The target was the divalent-cation tolerance protein CutA from Desulfomicrobiaceae.

Target sequence: MAAHVILYVTVPDEATAKTVGRALLENREAACVNILPGMRSMYWWEDAIEEAQEVVLVVKTCRHVVEAARQRIVAMHPYAVPCVIGWDMHYGHPPFLEWLEDQCAAAHQG

Starting nanobody, numbered sequentially: QVQLVESGGGLVQAGGSLRLSCTASGRTSSIHKMAWFRQAPGKEREFLATVWWSDGSTYYMDSVKGRFTISRDKGKNTVYLQMDSLKPEDTAVYYCTAVEDRPHTDPYWGQGTQVTVSS

All structures were computer models, and all effects on binding were predicted from them rather than measured.

## Candidate 1

Editing nanobody tyrosine 59 to alanine and threonine 105 to valine made predicted affinity far lower. In CDR2, Tyr59 had lain against Gln71, Arg72 and Ala75 of a target helix and hydrogen-bonded to Arg72, whereas Thr105 in CDR3 only grazed target Pro78 and Tyr79. The candidate could not be placed reliably on CutA, so loss of the helix contacts was only a plausible cause. The starting design remained the parent.

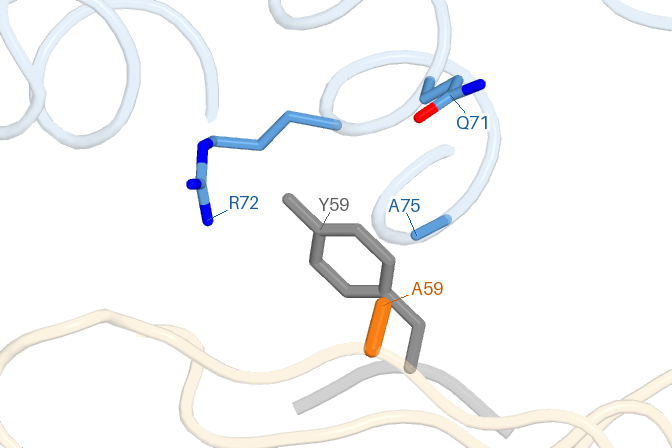
Tyrosine 59 to alanine beside target Gln71, Arg72 and Ala75, with the old side chain gray, the new one orange and target residues blue. In every panel, a dashed line is a polar contact in that particular model; the text goes by what most predictions agree on, which may be fewer bonds.

## Candidate 2

With histidine 104 edited to lysine and aspartate 106 to tyrosine, both in CDR3, the candidate outperformed the parent in silico. Lys104 kept the histidine's packing against target Tyr43 and Tyr79 and replaced its hydrogen bond to target Glu54 with a salt bridge. Tyr106 rested on target Pro12, which the aspartate had scarcely reached. Charge pairing, added nonpolar contact or both may have helped, and both edits were carried forward.

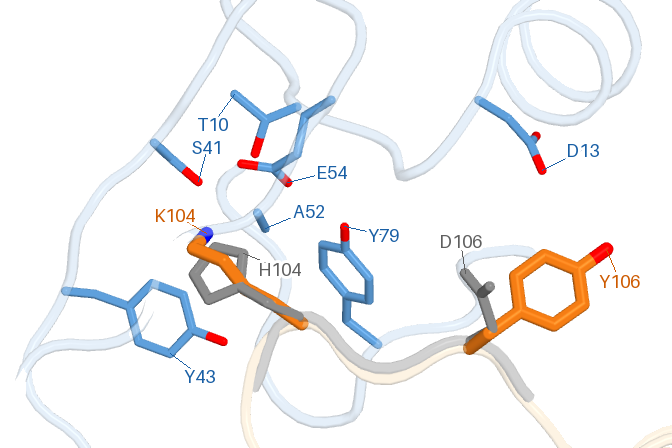
Histidine 104 to lysine and aspartate 106 to tyrosine, with target Tyr43, Glu54 and Tyr79.

## Candidate 3

The predicted effect of editing lysine 33 to arginine and tyrosine 59 to leucine was strongly negative. Lys33 in CDR1 had hydrogen-bonded to the backbone of target Val74 and His77, where the helix gives way to a loop. Arginine retains the charge, but its broader tip may not fit there, and leucine cannot make the tyrosine's hydrogen bond to target Arg72. No dependable model of the complex emerged to test either idea.

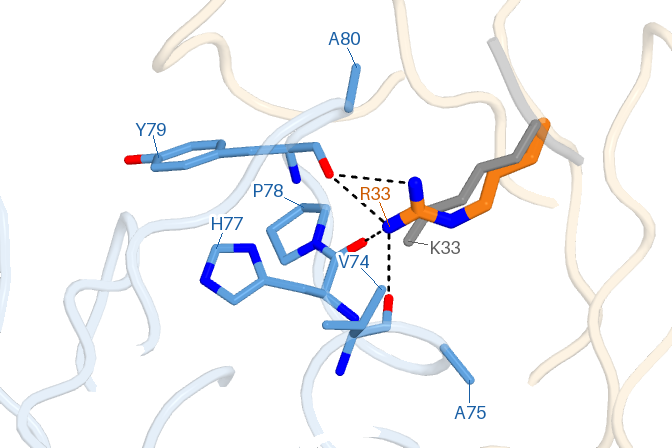
Lysine 33 to arginine, near target Val74, Ala75 and His77.

## Candidate 4

Editing glutamate 100 to alanine and lysine 104 to serine lowered predicted affinity. Position 100 in CDR3 only brushed target Ala80 with either side chain. The short Ser104, however, gave up the salt bridge to target Glu54 and the packing on Tyr79, and hardly reached Tyr43, making it the likelier cause.

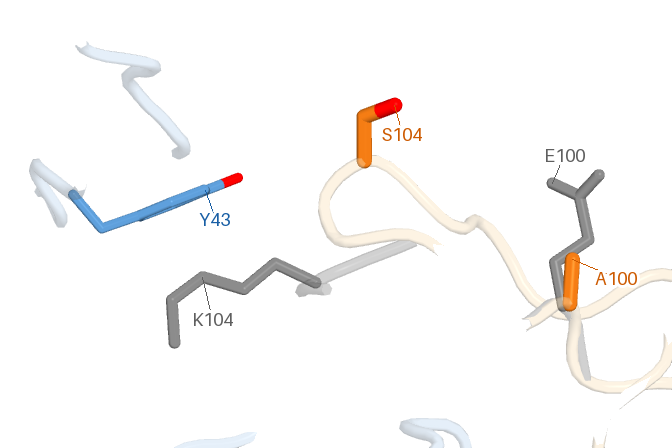
Lysine 104 to serine and glutamate 100 to alanine, with target Tyr43 and the parent overlaid on the new pose.

## Candidate 5

This candidate, with lysine 33 edited to serine and threonine 105 to leucine, greatly underperformed in silico and had no reliable binding orientation. Serine is probably too short to reach the backbone of target Val74 and His77 as lysine did. Thr105 had made only marginal contact, although a bulkier leucine could also have interfered.

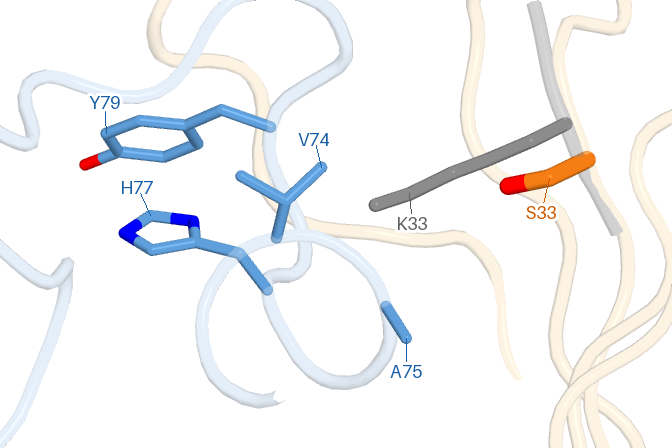
Lysine 33 to serine, near target Val74, Ala75 and His77.

## Candidate 6

Predicted affinity was lower after tyrosine 59 was edited to lysine and tyrosine 106 to phenylalanine. Lys59 still lay along the target helix, but it lost the hydrogen bond to Arg72 and brought a positive charge near that arginine, a probable source of repulsion. Phe106 no longer rested on target Pro12 and only skimmed Asp13.

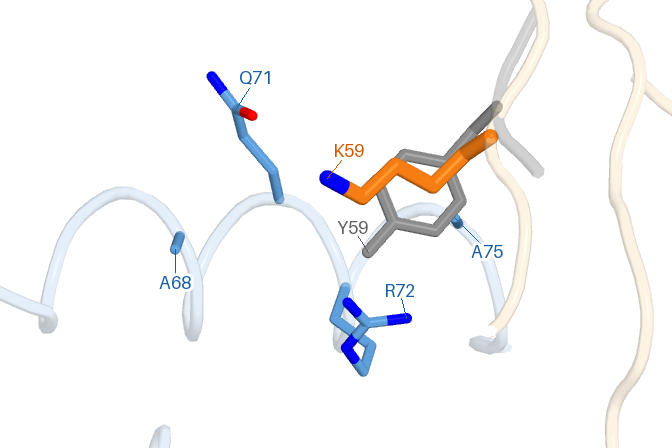
Tyrosine 59 to lysine, beside target Gln71, Arg72 and Ala75.

## Candidate 7

Returning lysine 104 to histidine while editing threonine 105 to serine had a negative predicted effect. His104 packed against target Tyr43, Glu54 and Tyr79 but formed no salt bridge, as expected of a mostly neutral side chain. Ser105 remained as peripheral as the threonine. The result suggested that the charge at nanobody position 104 mattered, without isolating it.

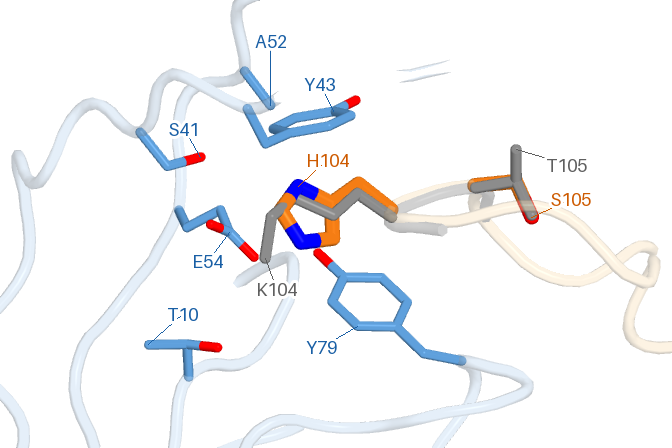
Lysine 104 to histidine and threonine 105 to serine, with target Tyr43, Glu54 and Tyr79.

## Candidate 8

Editing tyrosine 59 to asparagine and glutamate 100 to asparagine gave higher predicted affinity. Asn59 let go of target Gln71 but kept the hydrogen bond to Arg72 and the contact with Ala75. The smaller side chain may have let the adjacent framework approach, since the backbone of nanobody Tyr60 now bonded to target Arg72, and nanobody Met61 met target Ala23 and Asn27. Asn100, like the glutamate, only grazed target Ala80. Despite some lost CDR3 packing against target Tyr43 and Glu54, this candidate became the parent.

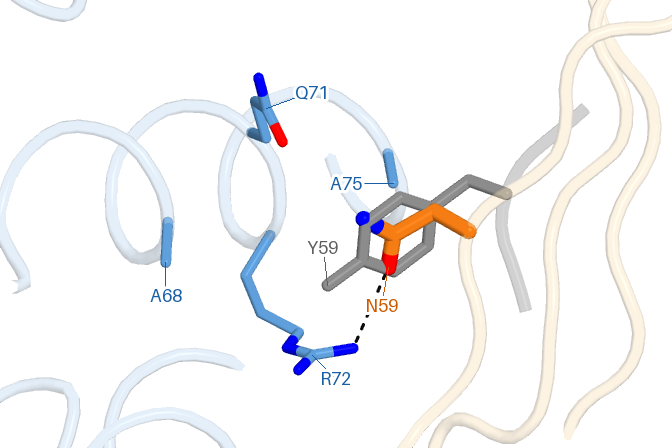
Tyrosine 59 to asparagine, beside target Gln71, Arg72 and Ala75.

## Candidate 9

With proline 103 edited to tyrosine and proline 107 to valine, the candidate underperformed in silico. Tyr103 kept the contact with target Trp45 and added Val81, while Val107 sat on target Pro78 as the proline had. These contacts did not explain the decline.

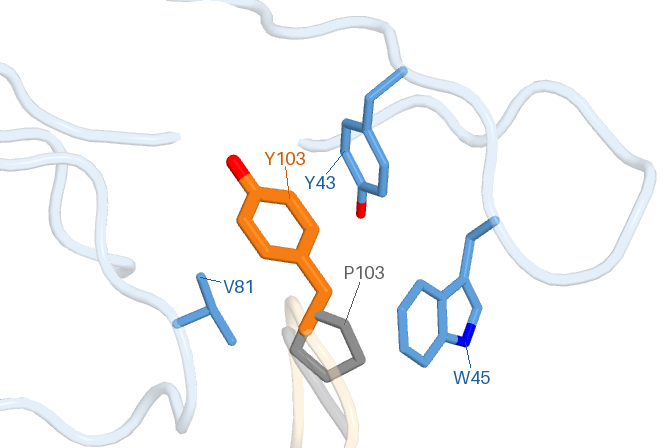
Proline 103 to tyrosine, with target Tyr43, Trp45 and Val81.

## Candidate 10

Predicted affinity was much lower when asparagine 59 was edited to glutamine and threonine 105 to tryptophan. The longer Gln59 bonded to the backbone of target Gln71 instead of to Arg72. Trp105 gained packing against target Pro12, Glu54 and Tyr79, but nanobody Lys104 lost its salt bridge. The added surface apparently did not compensate for the displaced polar interactions.

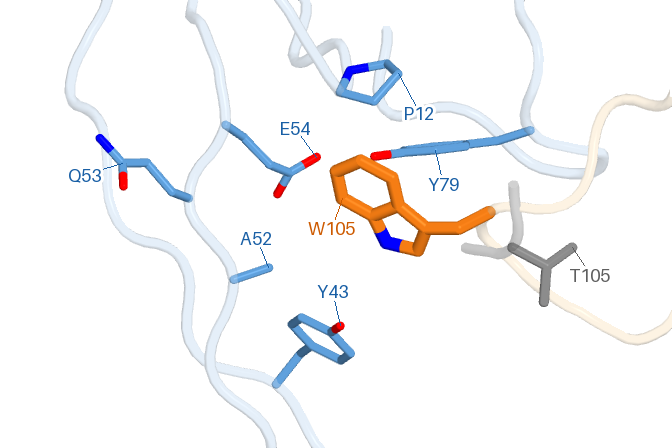
Threonine 105 to tryptophan, with target Pro12, Glu54 and Tyr79.

## Candidate 11

Editing lysine 33 to glutamine and arginine 102 to valine had a large negative predicted effect, and the complex could not be modelled with confidence. Glutamine can donate hydrogen bonds but lacks the charge that Lys33 presented to the target backbone. Valine may also have forfeited the packing of Arg102, in CDR3, against target Trp45.

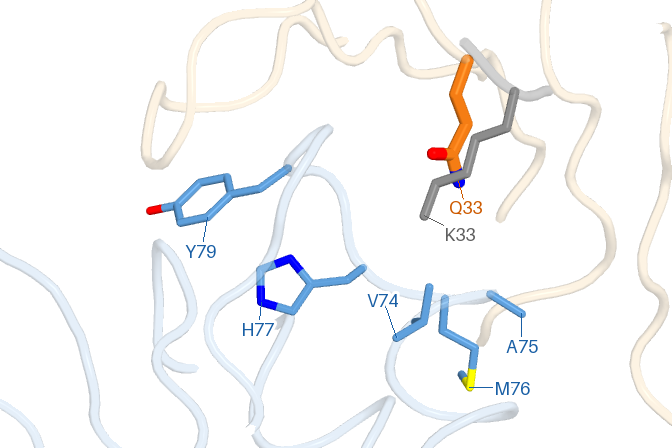
Lysine 33 to glutamine, near target Val74, Ala75 and His77.

## Candidate 12

Combining the edits lysine 33 to leucine and asparagine 59 to tyrosine produced a candidate that underperformed severely in silico, with no trustworthy placement on CutA. A leucine side chain cannot hydrogen-bond to the backbone of target Val74 or His77. Because earlier parents had accommodated Tyr59, losing the lysine was probably the greater cost.

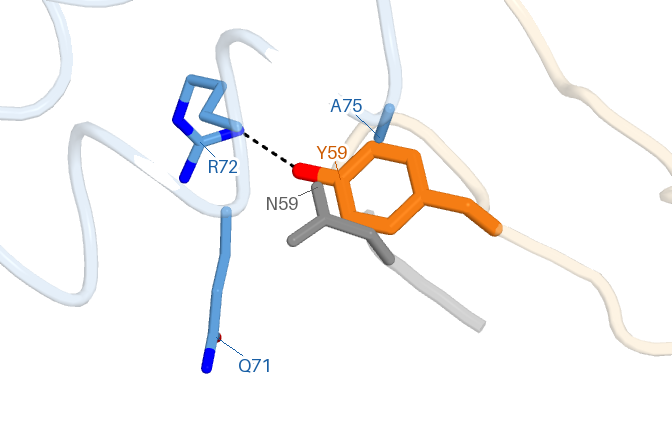
Asparagine 59 to tyrosine, beside target Gln71, Arg72 and Ala75.

## Candidate 13

The predicted effect of editing proline 103 to alanine and proline 107 to phenylalanine was positive. Ala103 retained only a light touch on target Trp45, while Phe107 took over the contact with target Pro78, and framework Phe37 gained one with target Met76. Aromatic rings pack well against proline, so better hydrophobic contact here may have outweighed the loss at position 103. Both edits passed into the parent.

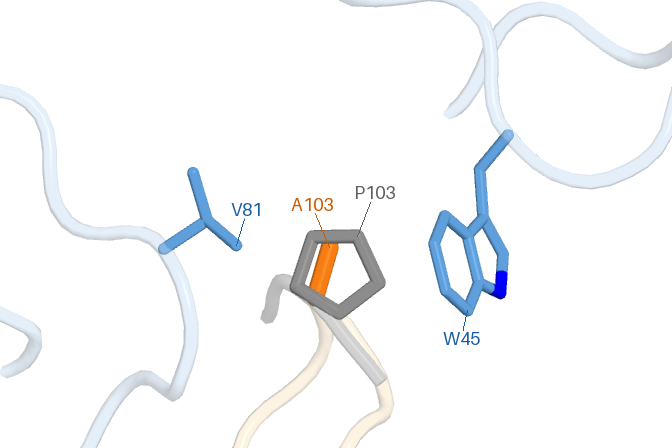
Proline 103 to alanine, with target Trp45 and Val81.

## Candidate 14

Editing asparagine 59 to tyrosine and tyrosine 106 to asparagine resulted in lower predicted affinity. Tyr59 regained target Gln71, but nanobody Phe37 lost target Thr19 and Met76, and nanobody Lys33 lost a hydrogen bond it had acquired to the backbone of target Ala75. Asn106 made no consistent contact, though in this parent Tyr106 had itself only brushed target Pro78.

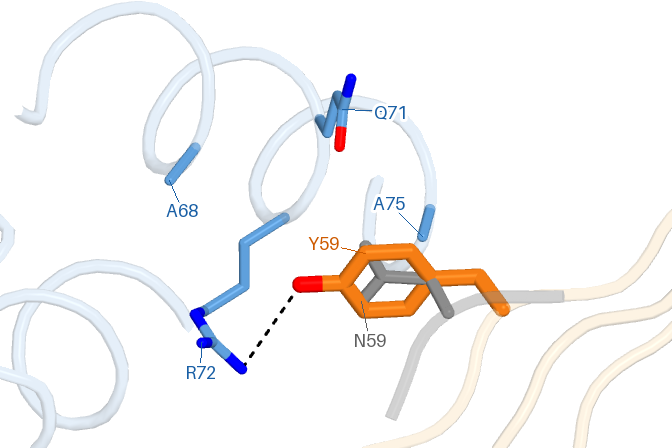
Asparagine 59 to tyrosine, with target Ala68, Gln71, Arg72 and Ala75.

## Candidate 15

Reverting asparagine 59 to tyrosine and asparagine 100 to glutamate left the candidate underperforming in silico. Position 100 stayed at the margin of target Ala80, while nanobody Phe37 and Lys33 lost the same contacts as in candidate 14. The recurrence suggested that the bulky tyrosine held other parts of the nanobody away from the target helices.

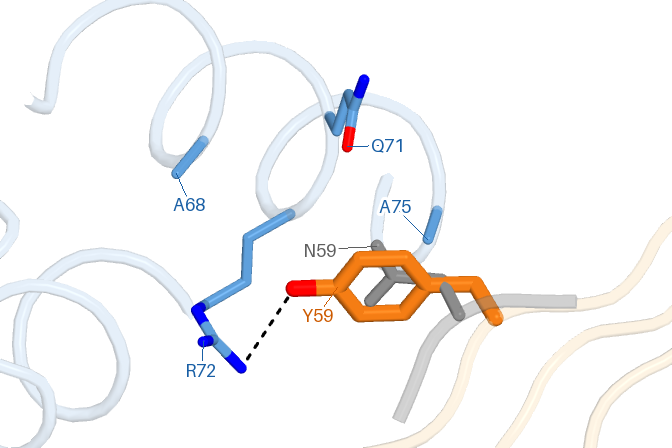
Asparagine 59 to tyrosine, near target Gln71, Arg72 and Ala75.

## Candidate 16

When asparagine 59 was edited to tyrosine and aspartate 101 to isoleucine, predicted affinity was far lower. The same Phe37 and Lys33 contacts disappeared, although framework Glu44 gained a salt bridge to target Arg22. Position 101 in CDR3 scarcely met target Ala80 before or after, so the contacts left the steeper decline unexplained.

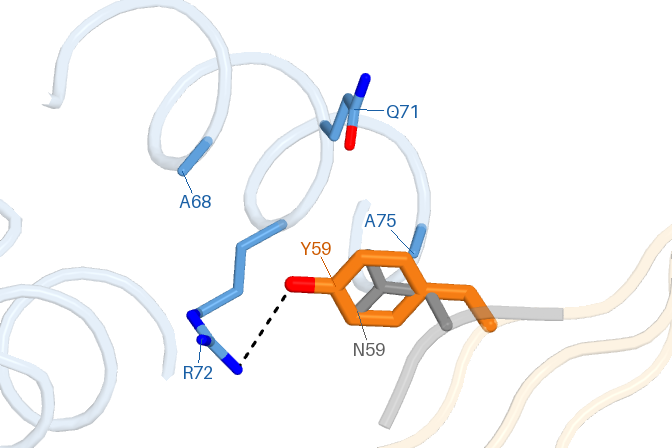
Asparagine 59 to tyrosine, alongside target Ala68, Gln71, Arg72 and Ala75.

## What the predictions favored

Candidate 13 was the best design overall, with far higher predicted affinity than the start and an interface modelled with moderate confidence. It had acquired Asn59, Asn100, Ala103, Lys104, Tyr106 and Phe107.

Final nanobody: QVQLVESGGGLVQAGGSLRLSCTASGRTSSIHKMAWFRQAPGKEREFLATVWWSDGSTNYMDSVKGRFTISRDKGKNTVYLQMDSLKPEDTAVYYCTAVNDRAKTYFYWGQGTQVTVSS

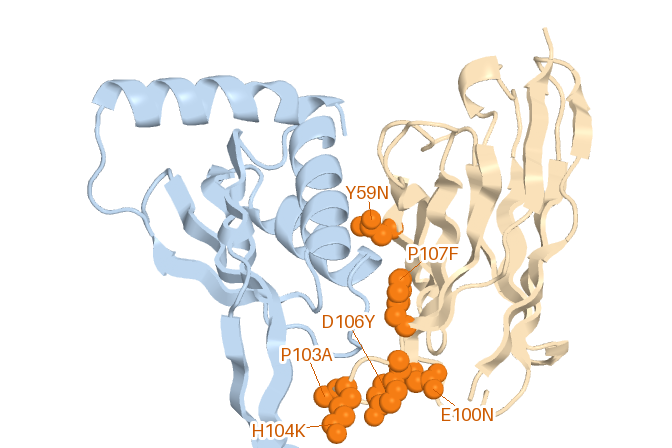
The final complex, with CutA pale blue, the nanobody pale orange and side chains that differ from the start as orange spheres.

Because edits came in pairs, preferences at single positions remained inferences. The predictions most clearly favored lysine at nanobody position 33, whose charged tip suits the backbone carbonyls exposed at a helix end. At position 59 they favored asparagine, compact and neutral, which bonded to target Arg72 and appeared to leave room for the framework. Nanobody Phe37, Phe47, Trp52 and Met61 supplied hydrophobic packing on the target helices, supported by polar contacts from Thr50, Tyr60 and Asp62.

Against the target loop from Pro78 to Ala80, the favored design placed His32 and the nonpolar Val99 and Phe107, while its Arg102 engaged target Trp45 and Glu46. Lysine was also preferred at position 104, although its salt bridge to target Glu54 was not among the final design's main contacts.

The predictions argued against replacing nanobody Lys33, against a long, bulky, nonpolar or positive side chain at position 59, and, less certainly, against changing Thr105. Added bulk fared poorly where existing hydrogen bonds or salt bridges were lost along with it.